The starting design is a nanobody (VHH) that lies against a helical stretch and a neighbouring strand of its target, a NIPSNAP domain-containing protein from Actinomycetota. All structures and effects on binding described here are computed predictions, not measurements.

Target sequence: MATVQLRRYELVPDELDAFVAWFPRIVPVREKYGFRVLFAYLDREQNQFVWAVAHDGDFEAALEVYNASPERAAVFADQPKRVAEMHLSYVEPLVG

Starting nanobody: QVQLVESGGGLVQAGGSLRLSCAASGFISSRYVVHWYRQAPGKEREWVAAIGSSSSVTHYADSVKGRFTISRDNAKNTVYLQMNSLKPEDTAVYYCNVEYFTERDGQENYWGQGTQVTVSA

Modelled complex:
Amino acid sequence: MATVQLRRYELVPDELDAFVAWFPRIVPVREKYGFRVLFAYLDREQNQFVWAVAHDGDFEAALEVYNASPERAAVFADQPKRVAEMHLSYVEPLVG
Amino acid sequence: QVQLVESGGGLVQAGGSLRLSCAASGFISSRYVVHWYRQAPGKEREWVAAIGSSSSVTHYADSVKGRFTISRDNAKNTVYLQMNSLKPEDTAVYYCNVEYFTERDGQENYWGQGTQVTVSA
């Protein structure tokens, strides 16, 4: 049974285009560590980024391994702060 | 104010051991990830090892697996890198890097000033 985490970000003003250019680099690292990226959407009017990741096993254990991984560290190396606020939650799919 | 202080570097002969420490202060919780990096003169910074907020989650570069051990003492907010069977190619300045997550503000990243390790042939 997959666990799904919804991730909703308020972006730092004027960092939207840079975030969008950078974000695809994180996708293969998430996949290496057992996550699937279900969707990723940019809301330009609200300056928000919304995406969801799924994991079939122990999500929190996988997240700990991923967060400490060298591949993730390389993607975030020397990147400025682009996310002003995060809202994270575990969600249940209703449609799709 | 978050502060990171590396210590434990020095001069050692090949085959010897050193234990590096990264003492962290100013964090509200132990929910942080620590990486060790090293940089030799004229070379790019190289990732060495990492330990997650759970001390059972560790990662090592292939070049140090079996020789280096990373550990943490959350009561002291200190991460250790035990370096055994040292080789001249391990000579570098070693840096600790702390990634600290808050639920609302995202990720913050902190670096120490580094500690020199010199391994003589």
């Amino acid at each position: 049974m997959a666990t799904v985490q919804l991730r909703r970000y308020e972006l730092v003003p004027d960092e939207l285009d840079a975030f969008v250019a950078w974000f695809p680099r994180i996708v293969p690292v998430r996949e290496k560590y057992g996550f699937r990226v279900l969707f990723a959407y940019l809301d330009r009017e609200q300056n928000q980024f919304v995406w969801a990741v799924a994991h079939d096993g122990d999500f929190e254990a996988a997240l700990e391994v991923y967060n400490a991984s060298p591949e993730r560290a390389a993607v975030f190396a020397d990147q400025p702060k682009r996310v002003a606020e995060m809202h994270l939650s575990y969600v249940e799919p209703l449609v799709g | 104010q978050v502060q990171l202080v590396e210590s434990g570097g020095g001069l050692v002969q090949a085959g010897g051991s050193l234990r590096l420490s990264c003492a962290a202060s100013g964090f509200i919780s132990s929910r942080y990830v620590v990486h060790w990096y090293r940089q030799a003169p004229g070379k790019e910074r190289e990732w060495v090892a990492a330990i997650g907020s759970s001390s059972s989650v560790t990662h090592y570069a292939d070049s140090v697996k079996g020789r280096f051990t990373i550990s943490r003492d959350n009561a002291k907010n200190t991460v250790y890198l035990q370096m055994n069977s040292l080789k001249p190619e391990d000579t570098a300045v070693y840096y600790c890097n702390v990634e600290y997550f808050t639920e609302r503000d995202g990720q913050e990243n902190y670096w120490g000033q580094g500690t020199q390790v010199t391994v003589s042939a």

Numbering is sequential along each chain, with no antibody scheme applied. The binder's Val33, Trp47, Val57 and His59 cover the target's largely helical surface from Glu64 to Pro70, and framework Arg45 pairs with target Asp78. In CDR3, the third binding loop, Glu99 and Phe101 meet target Arg72, Gln107 rests on Phe76, and Arg104 reaches the strand at Glu85 and Met86. Each variant is built on, and compared with, the best design so far, called the parent.

## Variant 1: A50Y+R104N

A50Y+R104N is predicted to weaken binding greatly. In the parent, Ala50 of CDR2 grazes target Ala68, while Arg104 forms a salt bridge with target Glu85 and a backbone hydrogen bond with Met86. The variant cannot be placed reliably on the target. Tyrosine may be too large, and asparagine cannot keep the charge pair, but their effects are not separated here. Neither swap is kept.

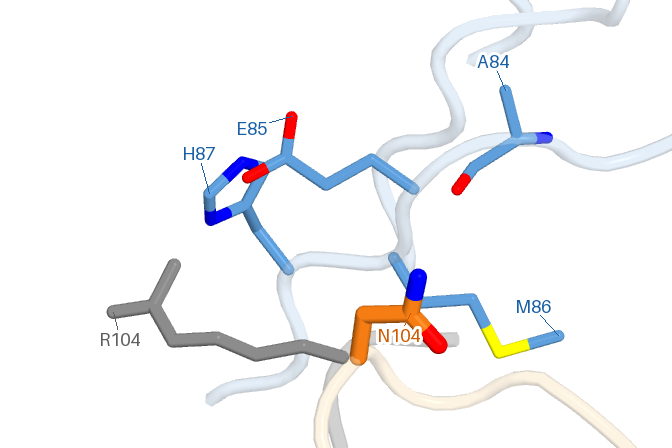
R104N laid onto the parent's pose, with the old side chain gray, the new one orange, and target residues Ala84 to His87 blue. In every panel, a dashed line is a polar contact in that particular model; the text goes by what most predictions agree on, which may be fewer bonds.

## Variant 2: A50K

The predicted effect of A50K alone is strongly negative. Alanine's light contact with target Ala68 gives way to a complex with no dependable arrangement. Lysine and tyrosine differ in chemistry but are both much larger than alanine, which suggests that binder position 50 has little room. The parent stays.

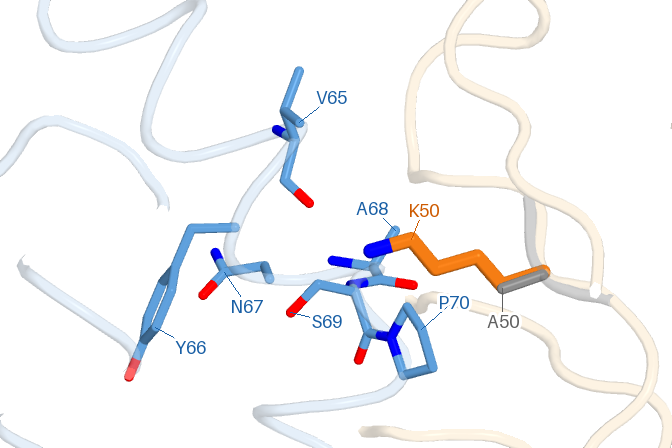
A50K laid onto the parent's pose, beside target residues Val65 to Pro70.

## Variant 3: S54D

S54D leaves predicted affinity about the same. Ser54 in CDR2 only brushes target Glu64, whereas aspartate packs against it and makes a hydrogen bond involving the backbone. Elsewhere, binder Arg104 loses its salt bridge to Glu85. The gain may be offset by that loss, or by bringing two acidic groups together. Serine is retained.

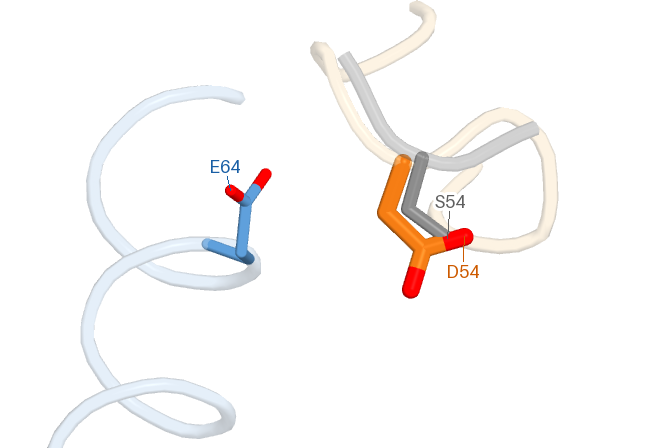
S54D beside target Glu64.

## Variant 4: F101D

The predicted effect of F101D is roughly neutral. The phenylalanine ring in CDR3 lies against target Asn67 and Arg72, while the shorter aspartate only just reaches Asn67. Since so different a side chain is tolerated, the ring probably contributes less than its contacts suggest. The swap is not carried forward.

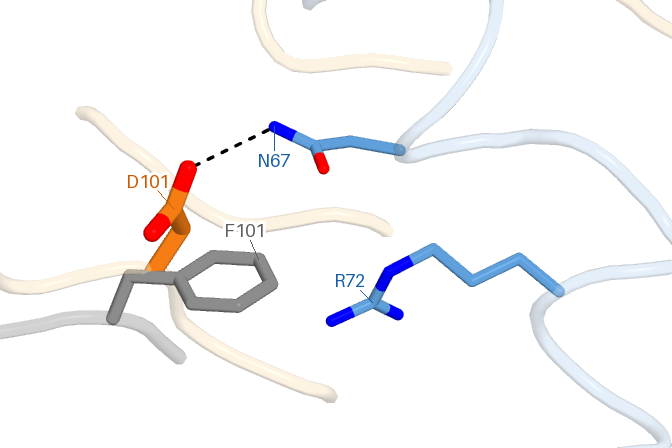
F101D with target Asn67 and Arg72.

## Variant 5: T102S

T102S is predicted to strengthen binding. Thr102 in CDR3 has no steady target contact, and serine only skims Met86, but the contacts around it shift. The backbone hydrogen bond to target Met86 passes from binder Arg104 to Glu103, which also packs against that methionine, and binder Ala50 settles onto Ala68. Arg104 gives up its salt bridge to Glu85, and Phe101 its packing on Asn67.

Removing threonine's branching methyl group may let the loop meet the strand in a more comfortable shape. This variant becomes the parent.

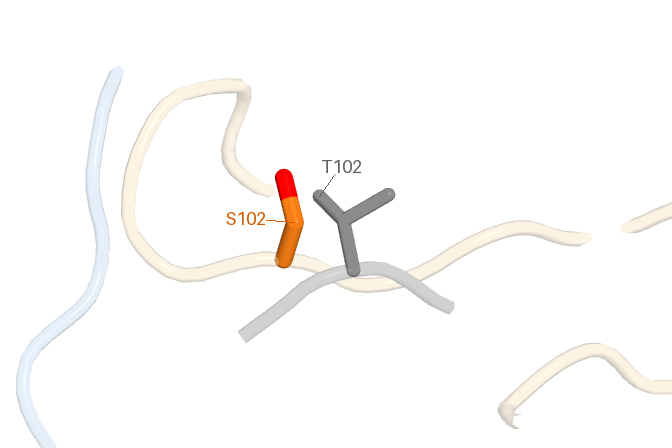
T102S, with no target residue close enough to be drawn.

## Variant 6: S53P+G106P

With S53P+G106P, predicted affinity increases. In CDR2, Pro53 packs against target Glu64, which serine hardly reaches. In CDR3, Pro106 trades glycine's backbone hydrogen bond with target Ala84 for packing on Val83 and Ala84.

Elsewhere in the binder, Ser54 gains a backbone hydrogen bond to Glu64, Phe101 returns to Asn67, and Arg104 takes back the Met86 bond from Glu103. His35 and Ala50 lose their packing on target Ala73 and Ala68, respectively. Proline offers a nonpolar ring and restricts the backbone, so it may hold these loops in suitable shapes, though neither swap can be credited alone. Both enter the parent.

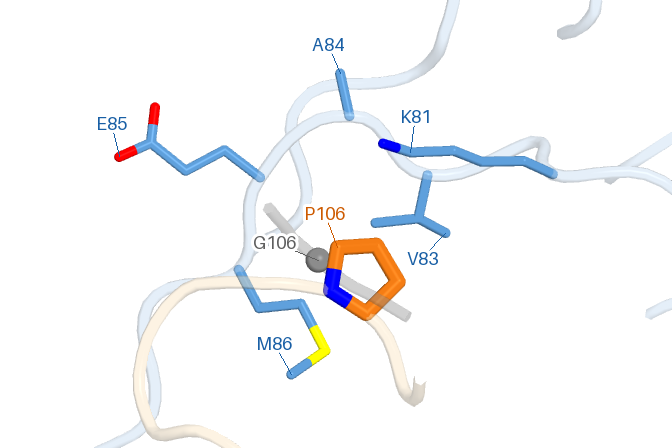
G106P with target Lys81 and Val83 to Met86.

## Variant 7: V57I+H59Q

V57I+H59Q is predicted to destabilize the complex severely. Both sites lie in CDR2. Isoleucine keeps valine's contacts with target Glu64 and Val65. Glutamine keeps histidine's hydrogen bond to the Val65 backbone but loses its packing on Ala68, Ser69 and Pro70. Binder Arg104 also loses its bond to Met86, although Ala50 regains Ala68 and Gln107 gains a hydrogen bond to Arg72.

Loss of the flat histidine ring is a plausible cause, but the added bulk of isoleucine cannot be excluded. The pair is dropped.

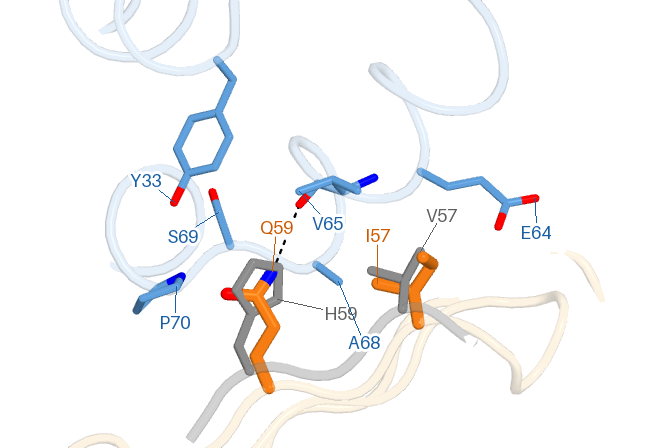
V57I+H59Q with target Tyr33, Glu64, Val65 and Ala68 to Pro70.

## Variant 8: R31N+D105K

Together, R31N+D105K are predicted to improve binding. Position 31 in CDR1 makes no lasting target contact as either residue, and position 105 in CDR3 only grazes target Met86 before and after. The swaps remove a positive charge from one loop and reverse a negative charge in another, but the contacts do not explain the gain. Both are carried forward.

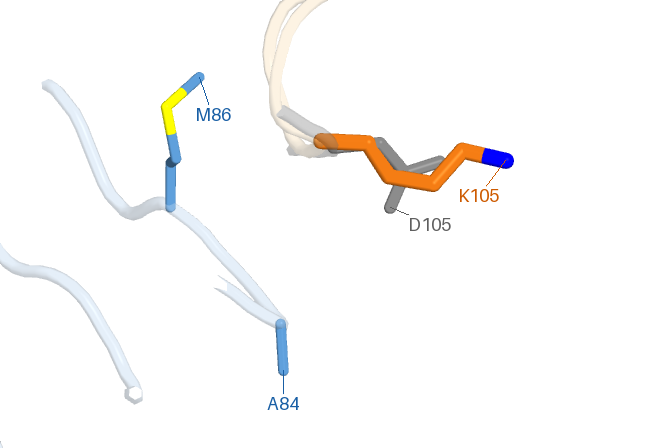
D105K near target Ala84 and Met86.

## Variant 9: E103R

Predicted binding is essentially unchanged by E103R. Glu103 in CDR3 lightly touches target Met86 and Leu88, and arginine brushes only Met86. Tolerance of a charge reversal suggests that this side chain sits at the rim of the interface, largely in solvent. The parent keeps glutamate.

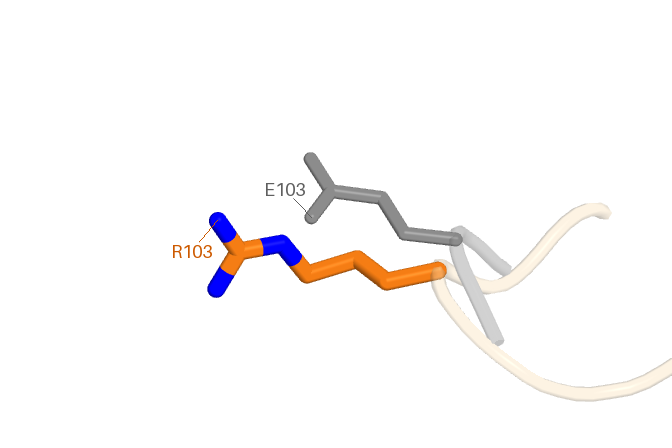
E103R, with no target residue near enough to appear.

## Variant 10: E103R+Q107T

E103R+Q107T makes no appreciable difference to predicted affinity. Arg103 retains glutamate's faint contacts with target Met86 and Leu88. Further along CDR3, Gln107 lies on target Phe76, while the shorter threonine loses that contact and just reaches Arg72. Because E103R is neutral alone, the packing on Phe76 appears dispensable. Neither swap is adopted.

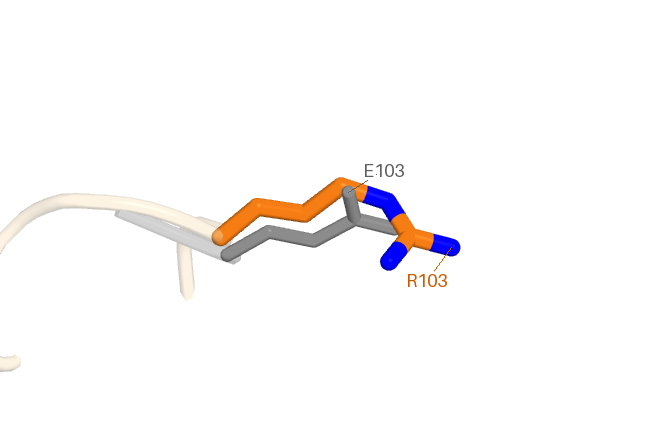
E103R in the double variant, with no target residue close enough to be shown.

## Variant 11: E99D

E99D has a neutral predicted effect. Glutamate and aspartate at this CDR3 position both form a salt bridge with target Arg72, and in the variant binder Gln107 adds a hydrogen bond to the same arginine. The long, flexible arginine can probably accommodate a shorter partner. Since both residues are acidic, the need for the charge itself is untested. Glu99 remains.

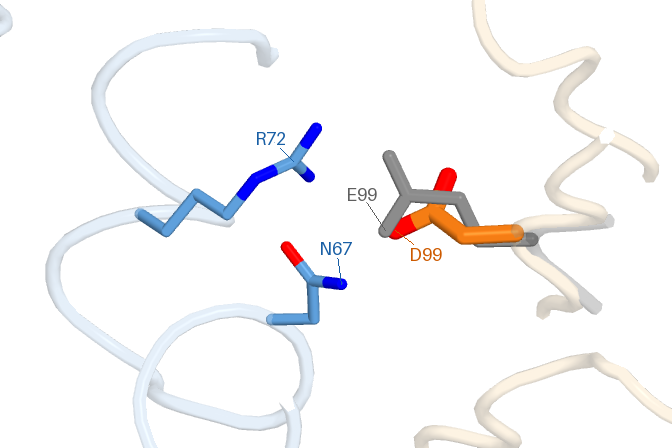
E99D with target Asn67 and Arg72.

## Variant 12: F101W+S102N

Predicted affinity decreases with F101W+S102N. Tryptophan keeps phenylalanine's packing on target Asn67 but loses Arg72, while asparagine, like serine, only skims Met86. The lost contact is an unlikely explanation by itself, because F101D loses it without penalty. The larger ring or the replacement of Ser102 may instead disturb the shape of CDR3. The parent is retained.

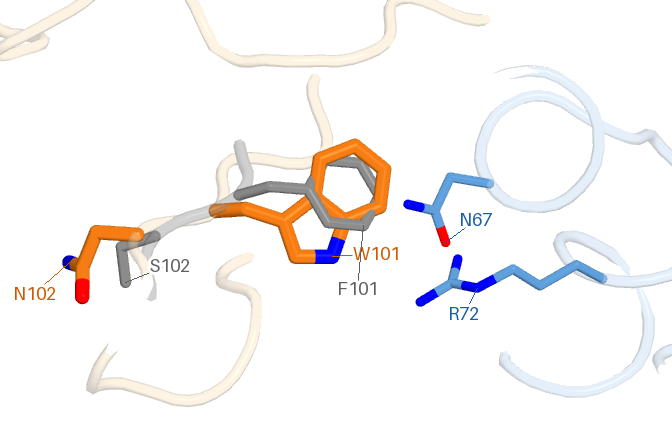
F101W+S102N beside target Asn67 and Arg72.

## Variant 13: P53R+H59N

The CDR2 pair P53R+H59N is predicted to impair binding. Arg53 preserves proline's packing on target Glu64 and adds a backbone hydrogen bond. The parent's His59 lies against target Tyr33, Ala68, Ser69 and Pro70 and bonds to the Val65 backbone. Asparagine bonds to the Ala68 backbone instead and packs only against Pro70.

As with glutamine, an amide supplies a hydrogen bond but covers less surface than the ring. That may explain the decline, though losing proline's rigidity could also matter. Both swaps are set aside.

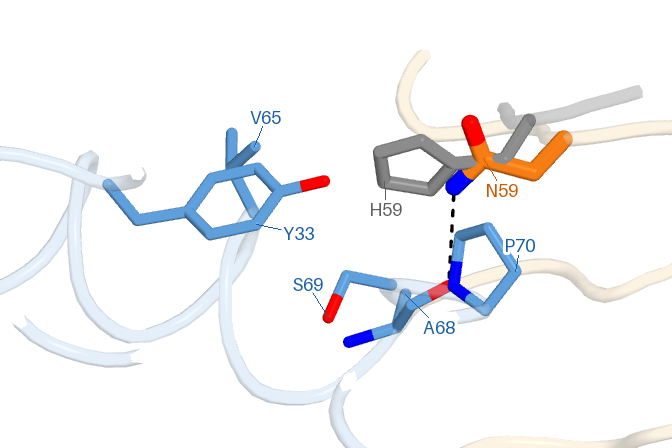
H59N with target Tyr33, Val65 and Ala68 to Pro70.

## Variant 14: V33Y+G52M

For V33Y+G52M, the predicted effect is sharply negative. In the parent, Val33 of CDR1 sits against target Asn67 and Ala68, and Gly52 of CDR2 just touches Glu64 and Ala68. No reliable binding geometry emerges for the variant. Both swaps add considerable bulk facing the helix, so either could hold the surfaces apart. Neither is kept.

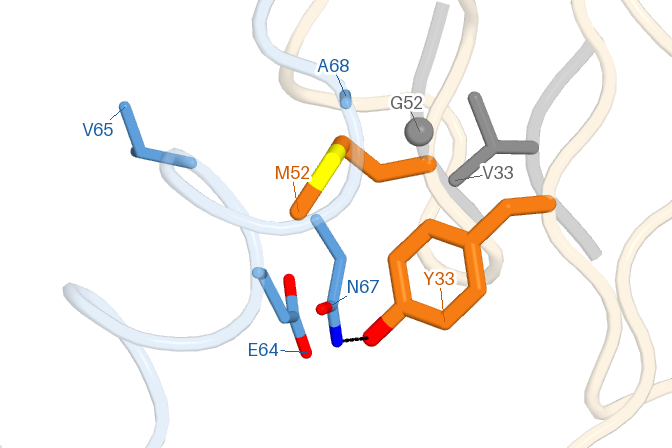
V33Y+G52M with target Glu64, Val65, Asn67 and Ala68.

## Variant 15: V34T

V34T leaves the predicted stability of the complex about where it is. Neither valine nor threonine at this CDR1 position makes steady contact with the target. The two have similar branched shapes, so the swap probably leaves neighbouring Val33 undisturbed. The parent stays.

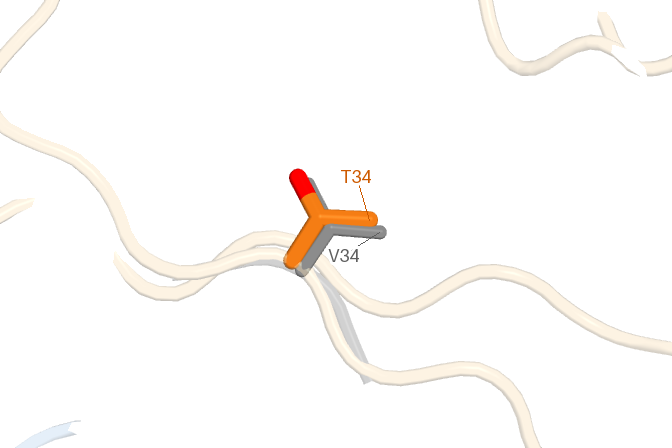
V34T, with no target residue within drawing range.

## Variant 16: V33H

V33H is predicted to weaken binding greatly. Histidine lies against target Asn67 and Ala68 just as valine does, so a change of partners does not explain the result. A larger, more polar ring may fit poorly or be buried without a hydrogen-bond partner. This reading also fits the variant containing V33Y, and here the effect belongs to binder position 33 alone. Valine is retained.

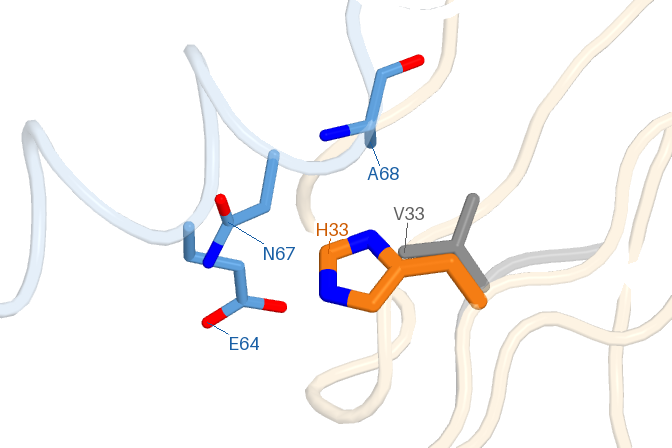
V33H with target Glu64, Asn67 and Ala68.

## The final design and what the target favors

The best design is variant 8, which carries R31N+S53P+T102S+D105K+G106P. It is predicted to bind far better than the starting nanobody, and its interface is modelled with confidence.

Final sequence: QVQLVESGGGLVQAGGSLRLSCAASGFISSNYVVHWYRQAPGKEREWVAAIGPSSSVTHYADSVKGRFTISRDNAKNTVYLQMNSLKPEDTAVYYCNVEYFSERKPQENYWGQGTQVTVSA

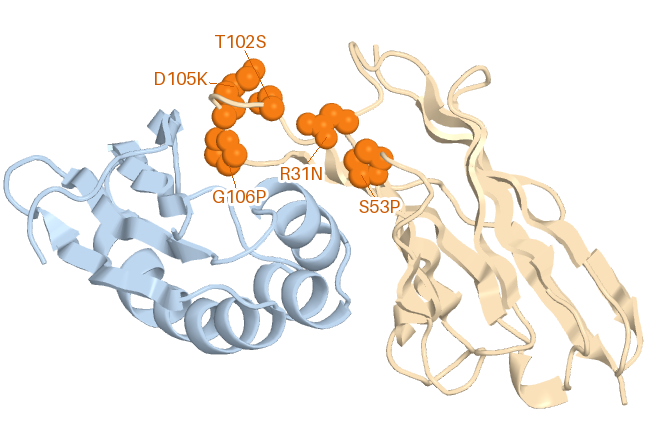
The final complex, with the target pale blue, the binder pale orange, and side chains that differ from the start as orange spheres.

The predictions favor a close fit over the target's Glu64 to Pro70. On the binder, that means a compact, nonpolar valine at 33, a small residue at 50 and possibly at 52, and probably histidine at 59, whose ring combines broad packing with a hydrogen bond. Trp47, Pro53, Ser54 and Val57 complete this face. Salt bridges join binder Arg45 to target Asp78 and an acid of either length at 99 to target Arg72, although Arg45 and Trp47 are never varied.

Along the target's Val83 to Met86 strand, the predictions appear to favor loop shape over charge pairing. The preferred CDR3 has serine at 102, a backbone hydrogen bond from Arg104 to Met86, and proline at 106, whose benefit is seen only together with Pro53. Asn31 and Lys105 are likewise favored as a pair, while positions 54, 101, 103 and 107 tolerate some change. The swaps that the predictions disfavor are those that add bulk opposite target Asn67 and Ala68 and, less certainly, those that replace the His59 ring with an amide or enlarge positions 101 and 102 together.